The target is a bacterial YCII-related domain-containing protein. Its binding site is a mostly helical surface with an adjoining loop.

Target sequence: MMVMFFMELTYKKPISVVEAALPLHNQYLDRNYKLGNFIFSGRKDPHNGGVILANVADLKDLENIYHEDPFFRQGIADYKILNFTPTKMNDVFAQIPLR

Starting minibinder: GVQELLERFGREGEDATLDELEEMTEEFVEALYEDEEFESSEARELIDDLDDVMDDLFRILRNNPDANEELLRDFARSSYRAMRLAVEELEEAQ

Predicted complex (target, then binder):
Amino acid sequence: MMVMFFMELTYKKPISVVEAALPLHNQYLDRNYKLGNFIFSGRKDPHNGGVILANVADLKDLENIYHEDPFFRQGIADYKILNFTPTKMNDVFAQIPLR
Amino acid sequence: GVQELLERFGREGEDATLDELEEMTEEFVEALYEDEEFESSEARELIDDLDDVMDDLFRILRNNPDANEELLRDFARSSYRAMRLAVEELEEAQ
Repeated sequence: MMVMFFMELTYKKPISVVEAALPLHNQYLDRNYKLGNFIFSGRKDPHNGGVILANVADLKDLENIYHEDPFFRQGIADYKILNFTPTKMNDVFAQIPLR
Repeated sequence: GVQELLERFGREGEDATLDELEEMTEEFVEALYEDEEFESSEARELIDDLDDVMDDLFRILRNNPDANEELLRDFARSSYRAMRLAVEELEEAQ
């Protein structure tokens, strides 16, 4: 049974502070895309945070990952975690090697 | 003043060394603290947050083995935009 995590980020600091940290947050995202931990990410609308879909086997591994996010470490954003089991997806997503 | 330092950062930031960016950032934050228009508790909290986060970001960049010229230029551009946003946010808090 395949499981995944949806991570919702909510900003706790002004957009100016978010903007300052954004290049390092993007580097963190790029690392985790290369490692296969993240499938996609995006901005919420209205823009008070973001979302990340994670392909990670268990919660402890996930926590180790997002605890490295500069947004988390600097108190810029809170993470809210939803664990779920994908049951349907389109053909493009079905080709992703899930864990 | 604040506006003069912001214009300098916009002109010089992308070509600055990390030490120069940190110095310009420290001067900018100091100018924000000294500006009589930004004395409210809301303004001080914003300046405190920016100061603290920028200090930590410079530390992270100095110790980042994956830091390269592209990341430093991205950081300089984001820092400039952050400073512009911070001034706008401080003015709105008036």

The binder's third and fourth helices face the target's Lys13 to Gln27 stretch and its Gln74. All structures and binding changes here are computed, and none is confirmed by measurement. Mutations are always in the binder, and each mutant is built from and compared with the reference, the best design so far.

## Mutant 1

Q: Does Asp74→Asn + Glu89→Ile improve binding, or is it a liability?

A: It's a predicted liability. Glu89, on helix 4, hydrogen-bonds to the target's Ser16 and the backbone of Ile15 and Ser16. Isoleucine's side chain cannot, which probably explains the loss. Asn74 keeps its contact with the target's Pro23.

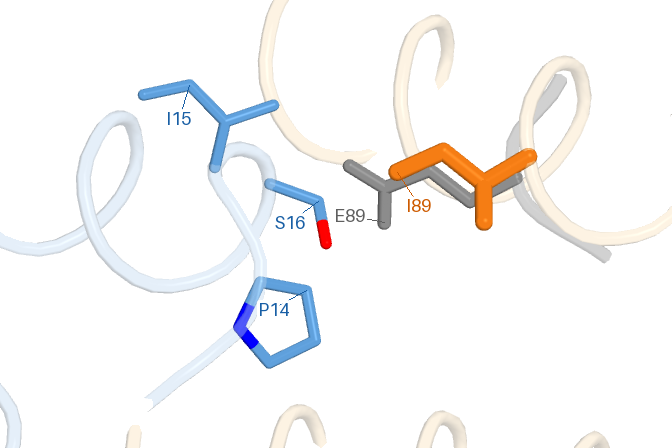
Glu89→Ile beside Pro14, Ile15 and Ser16, with the old side chain gray, the new orange and target residues blue. Dashes in these pictures mark polar contacts in a single prediction; the text goes by what most predictions agree on, which may be fewer bonds.

## Mutant 2

Q: In which direction does Asp66→Tyr + Phe75→Leu + Arg81→Val push binding?

A: Downward, as modelled. Val81 still meets the target's Glu19 but lacks arginine's salt bridge, and helix 3's packing rearranges. Tyr66 and Leu75 offer little contact in return.

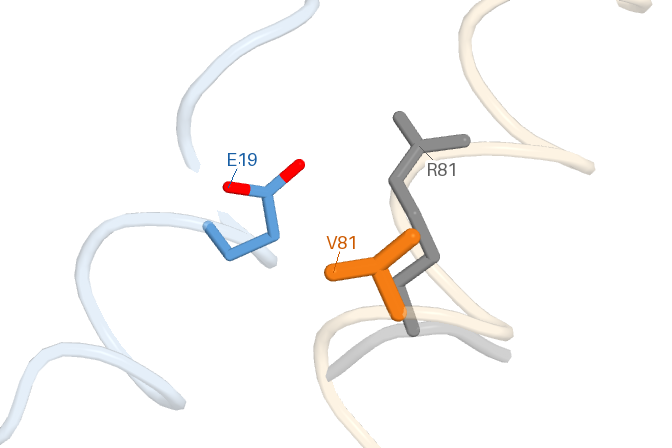
Arg81→Val beside the target's Glu19.

## Mutant 3

Q: Is my colleague right that Leu50→Trp + Leu57→Ile + Glu89→Gln binds more poorly than the reference?

A: Yes, by prediction. Trp50 and Ile57 gain contacts, but uncharged Gln89 drops the bond to the target's Ile15 backbone. Leu61 also leaves the target's Leu24, and Asp56 its Gln74.

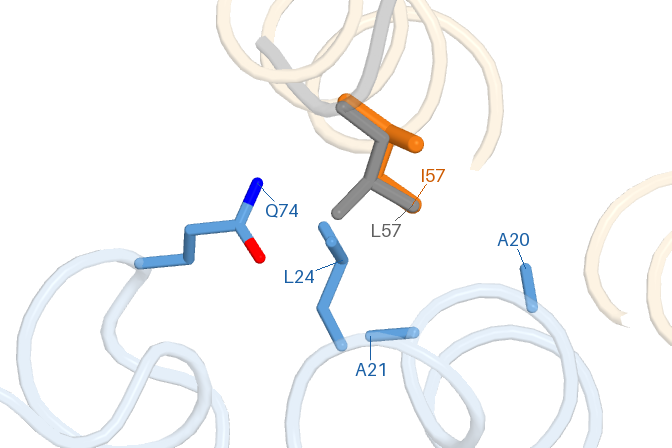
Leu57→Ile with the target's Ala20, Ala21, Leu24 and Gln74.

## Mutant 4

Q: Does Leu50→Tyr + Leu61→Val + Asn64→Asp help or hurt?

A: It's a large predicted liability, with no reliable pose to inspect. In the reference, Leu61 rests on the target's Leu24 and the loop residue Asn64 hydrogen-bonds to its Gln27. Shortening one and charging the other may undermine both contacts.

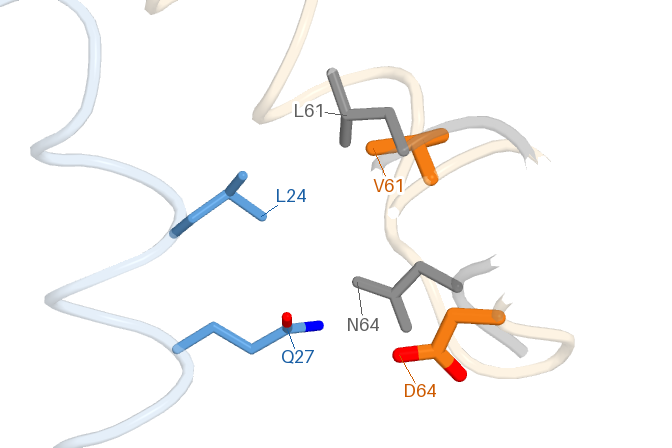
Asn64→Asp + Leu61→Val laid onto the reference's pose, near the target's Leu24 and Gln27.

## Mutant 5

Q: Which way does Leu57→Ile + Ala67→Leu move binding?

A: Downward, in the prediction. Ile57 again reaches the target's Leu24 while Leu61 lets go, suggesting that early branching fits poorly here. Leu71 and Asp74 also leave the target's Pro23. Position 67 makes no lasting target contact.

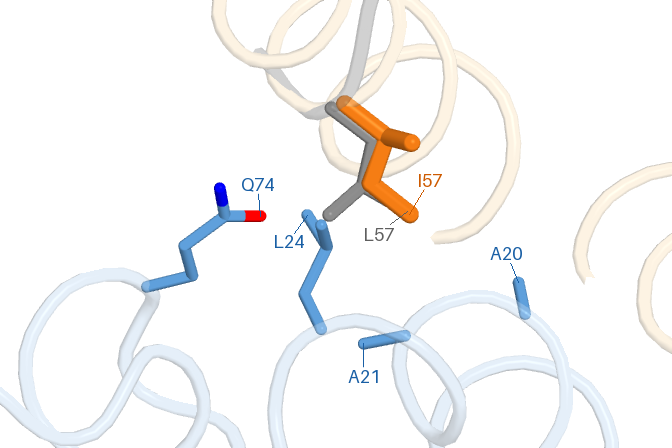
Leu57→Ile among the target's Ala20, Ala21, Leu24 and Gln74.

## Mutant 6

Q: Is it true that Leu46→Ile + Asp49→Ala + Ser78→Glu binds more poorly?

A: No, predicted binding is comparable, though the contacts don't explain why. Ile46 leaves the target's Pro14, Glu78 brings like charge near its Glu19, and the salt bridges to its Lys13 and Glu19 disappear. The reference stays.

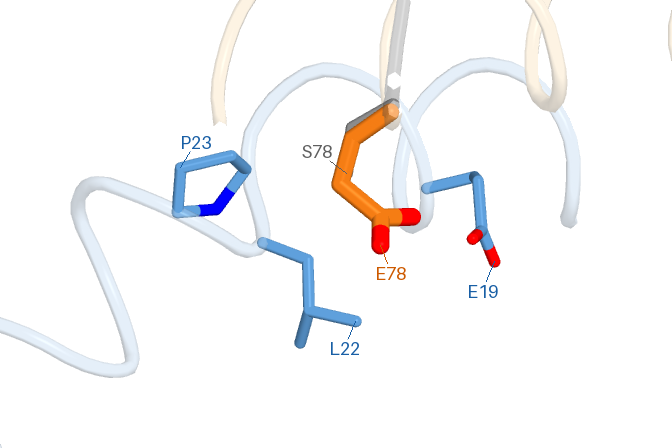
Ser78→Glu near the target's Glu19, Leu22 and Pro23.

## Mutant 7

Q: Is Ala82→His + Glu89→Met an improvement or a liability?

A: A severe liability, as computed, and the pose is uncertain. Ala82 sits against the target's Glu19 and Ala20, where a ring may be too bulky. Methionine also lacks Glu89's hydrogen-bonding carboxylate.

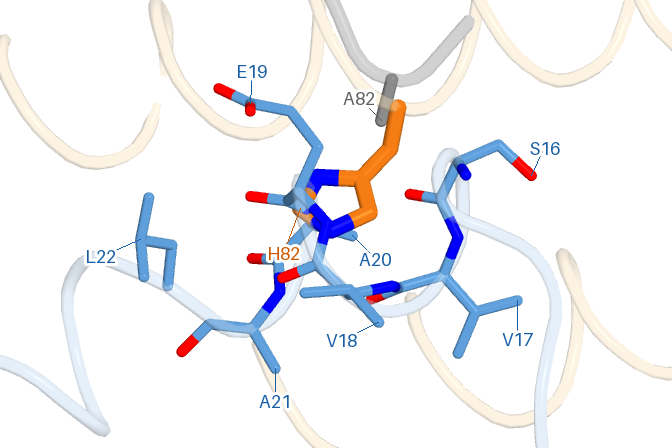
Ala82→His laid onto the reference's pose, beside the target's Ser16 to Leu22.

## Mutant 8

Q: In which direction does Val53→Ala + Leu57→Asn push binding?

A: Upward, by prediction, so this becomes the reference. Leu57 only packed against the target's Ala20 and Ala21. Asn57 hydrogen-bonds to the target's Ala20 backbone and Gln74 while touching Ala21 and Leu24. Smaller Ala53 retains the target's Val17. The amide's bonds plausibly help, though neither mutation is tested alone.

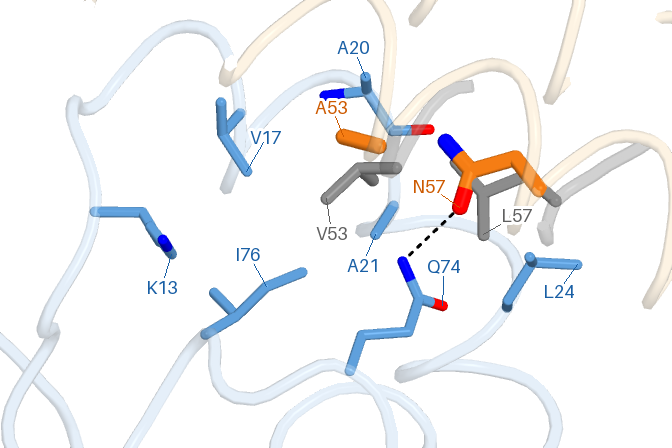
Leu57→Asn + Val53→Ala with target residues including Val17, Ala20, Leu24 and Gln74.

## Mutant 9

Q: My colleague expects Leu46→Phe + Asp56→Met + Ala82→Glu to bind more poorly. Is that so?

A: Yes, predicted binding is far weaker, with no trustworthy pose. Glu82 would put bulk and negative charge beside the target's Glu19. Contacts of positions 46 and 56 with the target's Pro14 and Gln74 may suffer too.

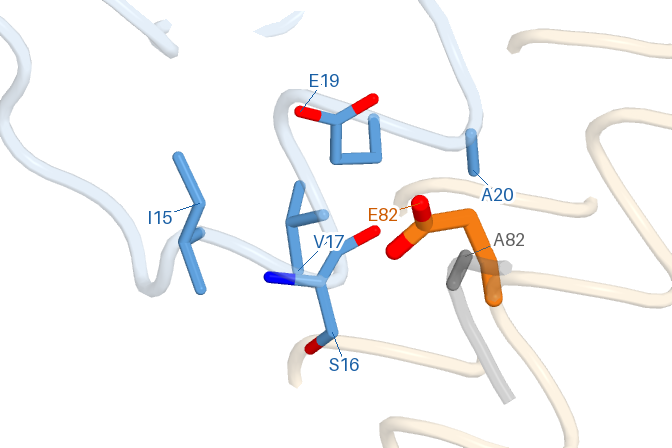
Ala82→Glu near the target's Ile15, Ser16, Val17, Glu19 and Ala20.

## Mutant 10

Q: Does Asn57→Val + Ala82→Phe + Ala86→Ser improve binding, or is it a liability?

A: It's a large predicted liability. Val57 forfeits both hydrogen bonds, keeping only the target's Leu24. Phe82 reaches the target's Ser16, but Arg81 stops packing against its Glu19, perhaps through crowding. Ser86, like alanine, only grazes the target.

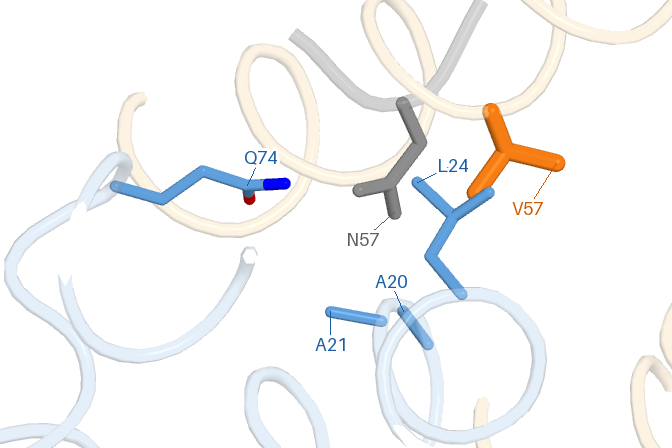
Asn57→Val with the target's Ala20, Ala21, Leu24 and Gln74.

## Mutant 11

Q: Which way does Ile60→Met + Ala67→Leu + Val87→Ile move binding?

A: Upward, as modelled, and all three carry into the new reference. Long, flexible Met60 keeps the target's Leu24 and Gln74 and adds its Arg73. Met54 also gains the target's Ala20. Leu67 and Ile87 make no stable target contact, so Met60 is the likeliest contributor.

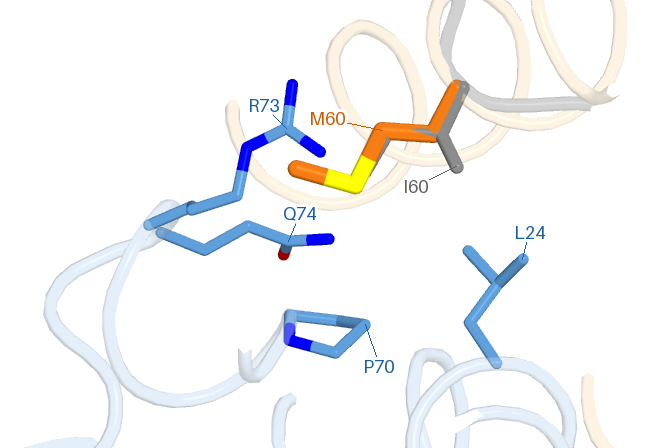
Ile60→Met with the target's Leu24, Pro70, Arg73 and Gln74.

## Mutant 12

Q: Is it true that Ala82→Arg + Glu89→Leu binds more poorly than the reference?

A: Yes, far more poorly by prediction, and no dependable pose emerges. Arginine could complement the target's Glu19 but probably lacks room, while leucine gives up Glu89's hydrogen bonds.

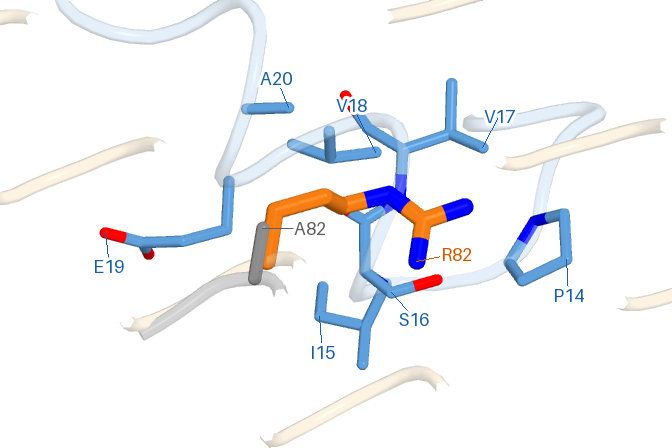
Ala82→Arg laid onto the reference's pose, beside the target's Pro14 to Ala20.

## Mutant 13

Q: Does Phe75→Ala + Leu85→Ile + Glu89→Phe help or hurt?

A: It's predicted to hurt badly. Phe89 loses hold of the target, Ile85 drops the target's Ile15, and Leu46 leaves its Pro14, so this end of the interface appears to loosen. Position 75 has only slight contact either way.

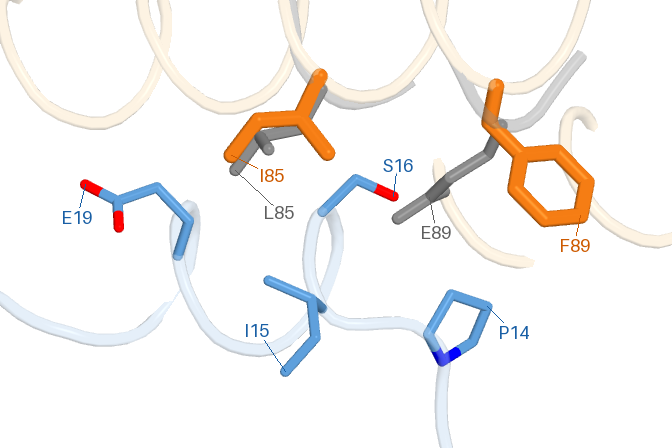
Leu85→Ile + Glu89→Phe near the target's Pro14, Ile15, Ser16 and Glu19.

## Mutant 14

Q: In which direction does Met60→Tyr + Ala82→Ile push binding?

A: Downward, as computed. Tyr60 trades the target's Arg73 and Gln74 for its Gln27, and Ile82 adds its Ser16. The pose shifts, possibly to accommodate the extra bulk.

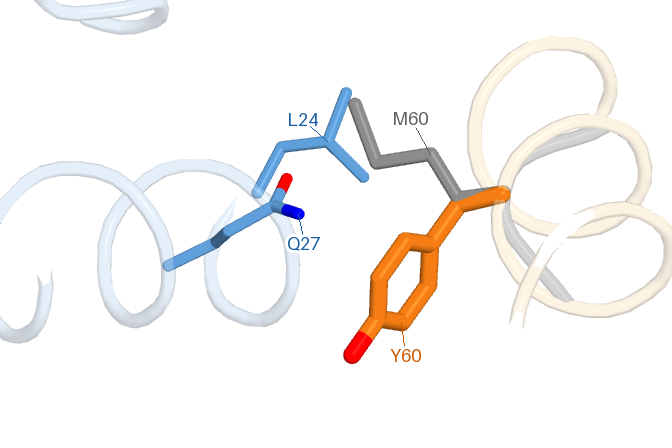
Met60→Tyr near the target's Leu24 and Gln27, with the old binder laid onto the new pose.

## Mutant 15

Q: Is my colleague right that Ala53→Ser + Leu71→Tyr + Ala82→Gly binds more poorly?

A: No, predicted binding is comparable, and the reference stays. Ser53 hydrogen-bonds to the target's Gln74, and Tyr71 adds its Gln27. These gains may offset Gly82's sparse contact and the loss of Asn57's backbone bond.

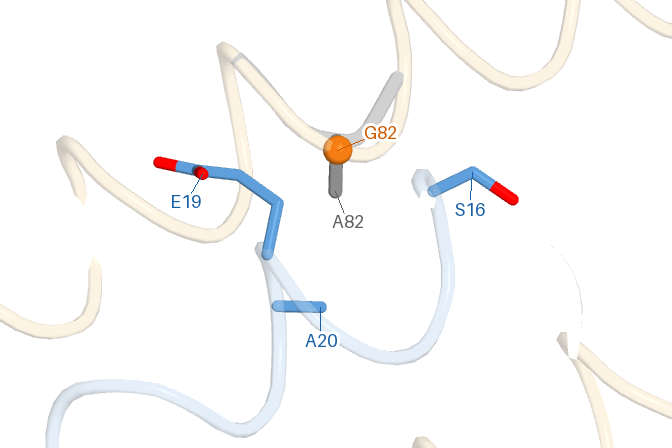
Ala82→Gly beside the target's Ser16, Glu19 and Ala20.

## Mutant 16

Q: Does Ala53→Ile + Glu89→Asp improve binding, or is it a liability?

A: It's a large predicted liability. Asp89 keeps the charge and the bond to the target's Ser16 but loses the backbone bonds, presumably being too short. Ile53 adds the target's Gln74 and Ile76, while Asn57 and Met60 each lose packing.

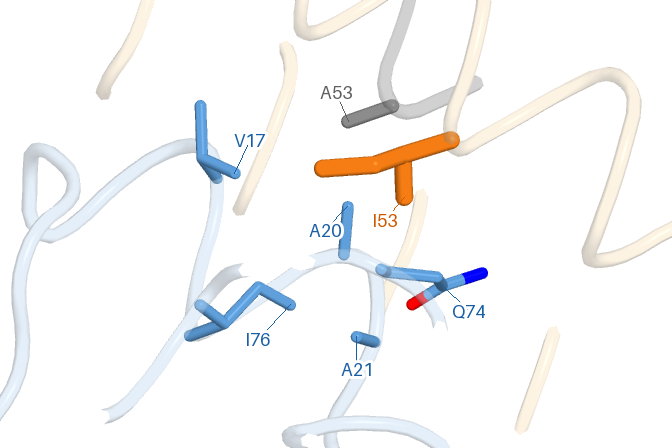
Ala53→Ile with the target's Val17, Ala20, Ala21, Gln74 and Ile76.

## What the target wants

The best design carries Val53→Ala + Leu57→Asn + Ile60→Met + Ala67→Leu + Val87→Ile. It is predicted to bind better than the start, with a confidently modelled interface.

Final sequence: GVQELLERFGREGEDATLDELEEMTEEFVEALYEDEEFESSEARELIDDLDDAMDDNFRMLRNNPDLNEELLRDFARSSYRAMRLAIEELEEAQ

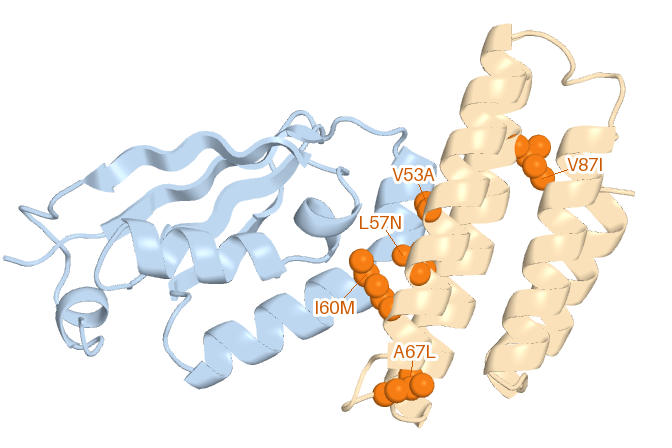
The final complex, with the target pale blue, the binder pale orange and side chains that differ from the start as orange spheres.

Every mutant combines mutations, so preferences at single positions are inferences. On binder helix 4, the predictions favor Glu89, whose length and charge suit the target's Ile15 and Ser16 backbone, with Leu85 packed alongside. They favor a small residue at 82, against the target's Glu19 and Ala20.

On helix 3, they favor a small residue at 53, a hydrogen-bonding asparagine at 57 between the target's Ala20 and Gln74, and flexible methionine at 60, which joins Leu61 on the target's Leu24. The salt bridges from Asp49 and Arg81 appear more dispensable.

Avoid replacing Glu89, enlarging Ala82, or placing isoleucine or valine at 57, since every mutant that does so is predicted to bind more weakly.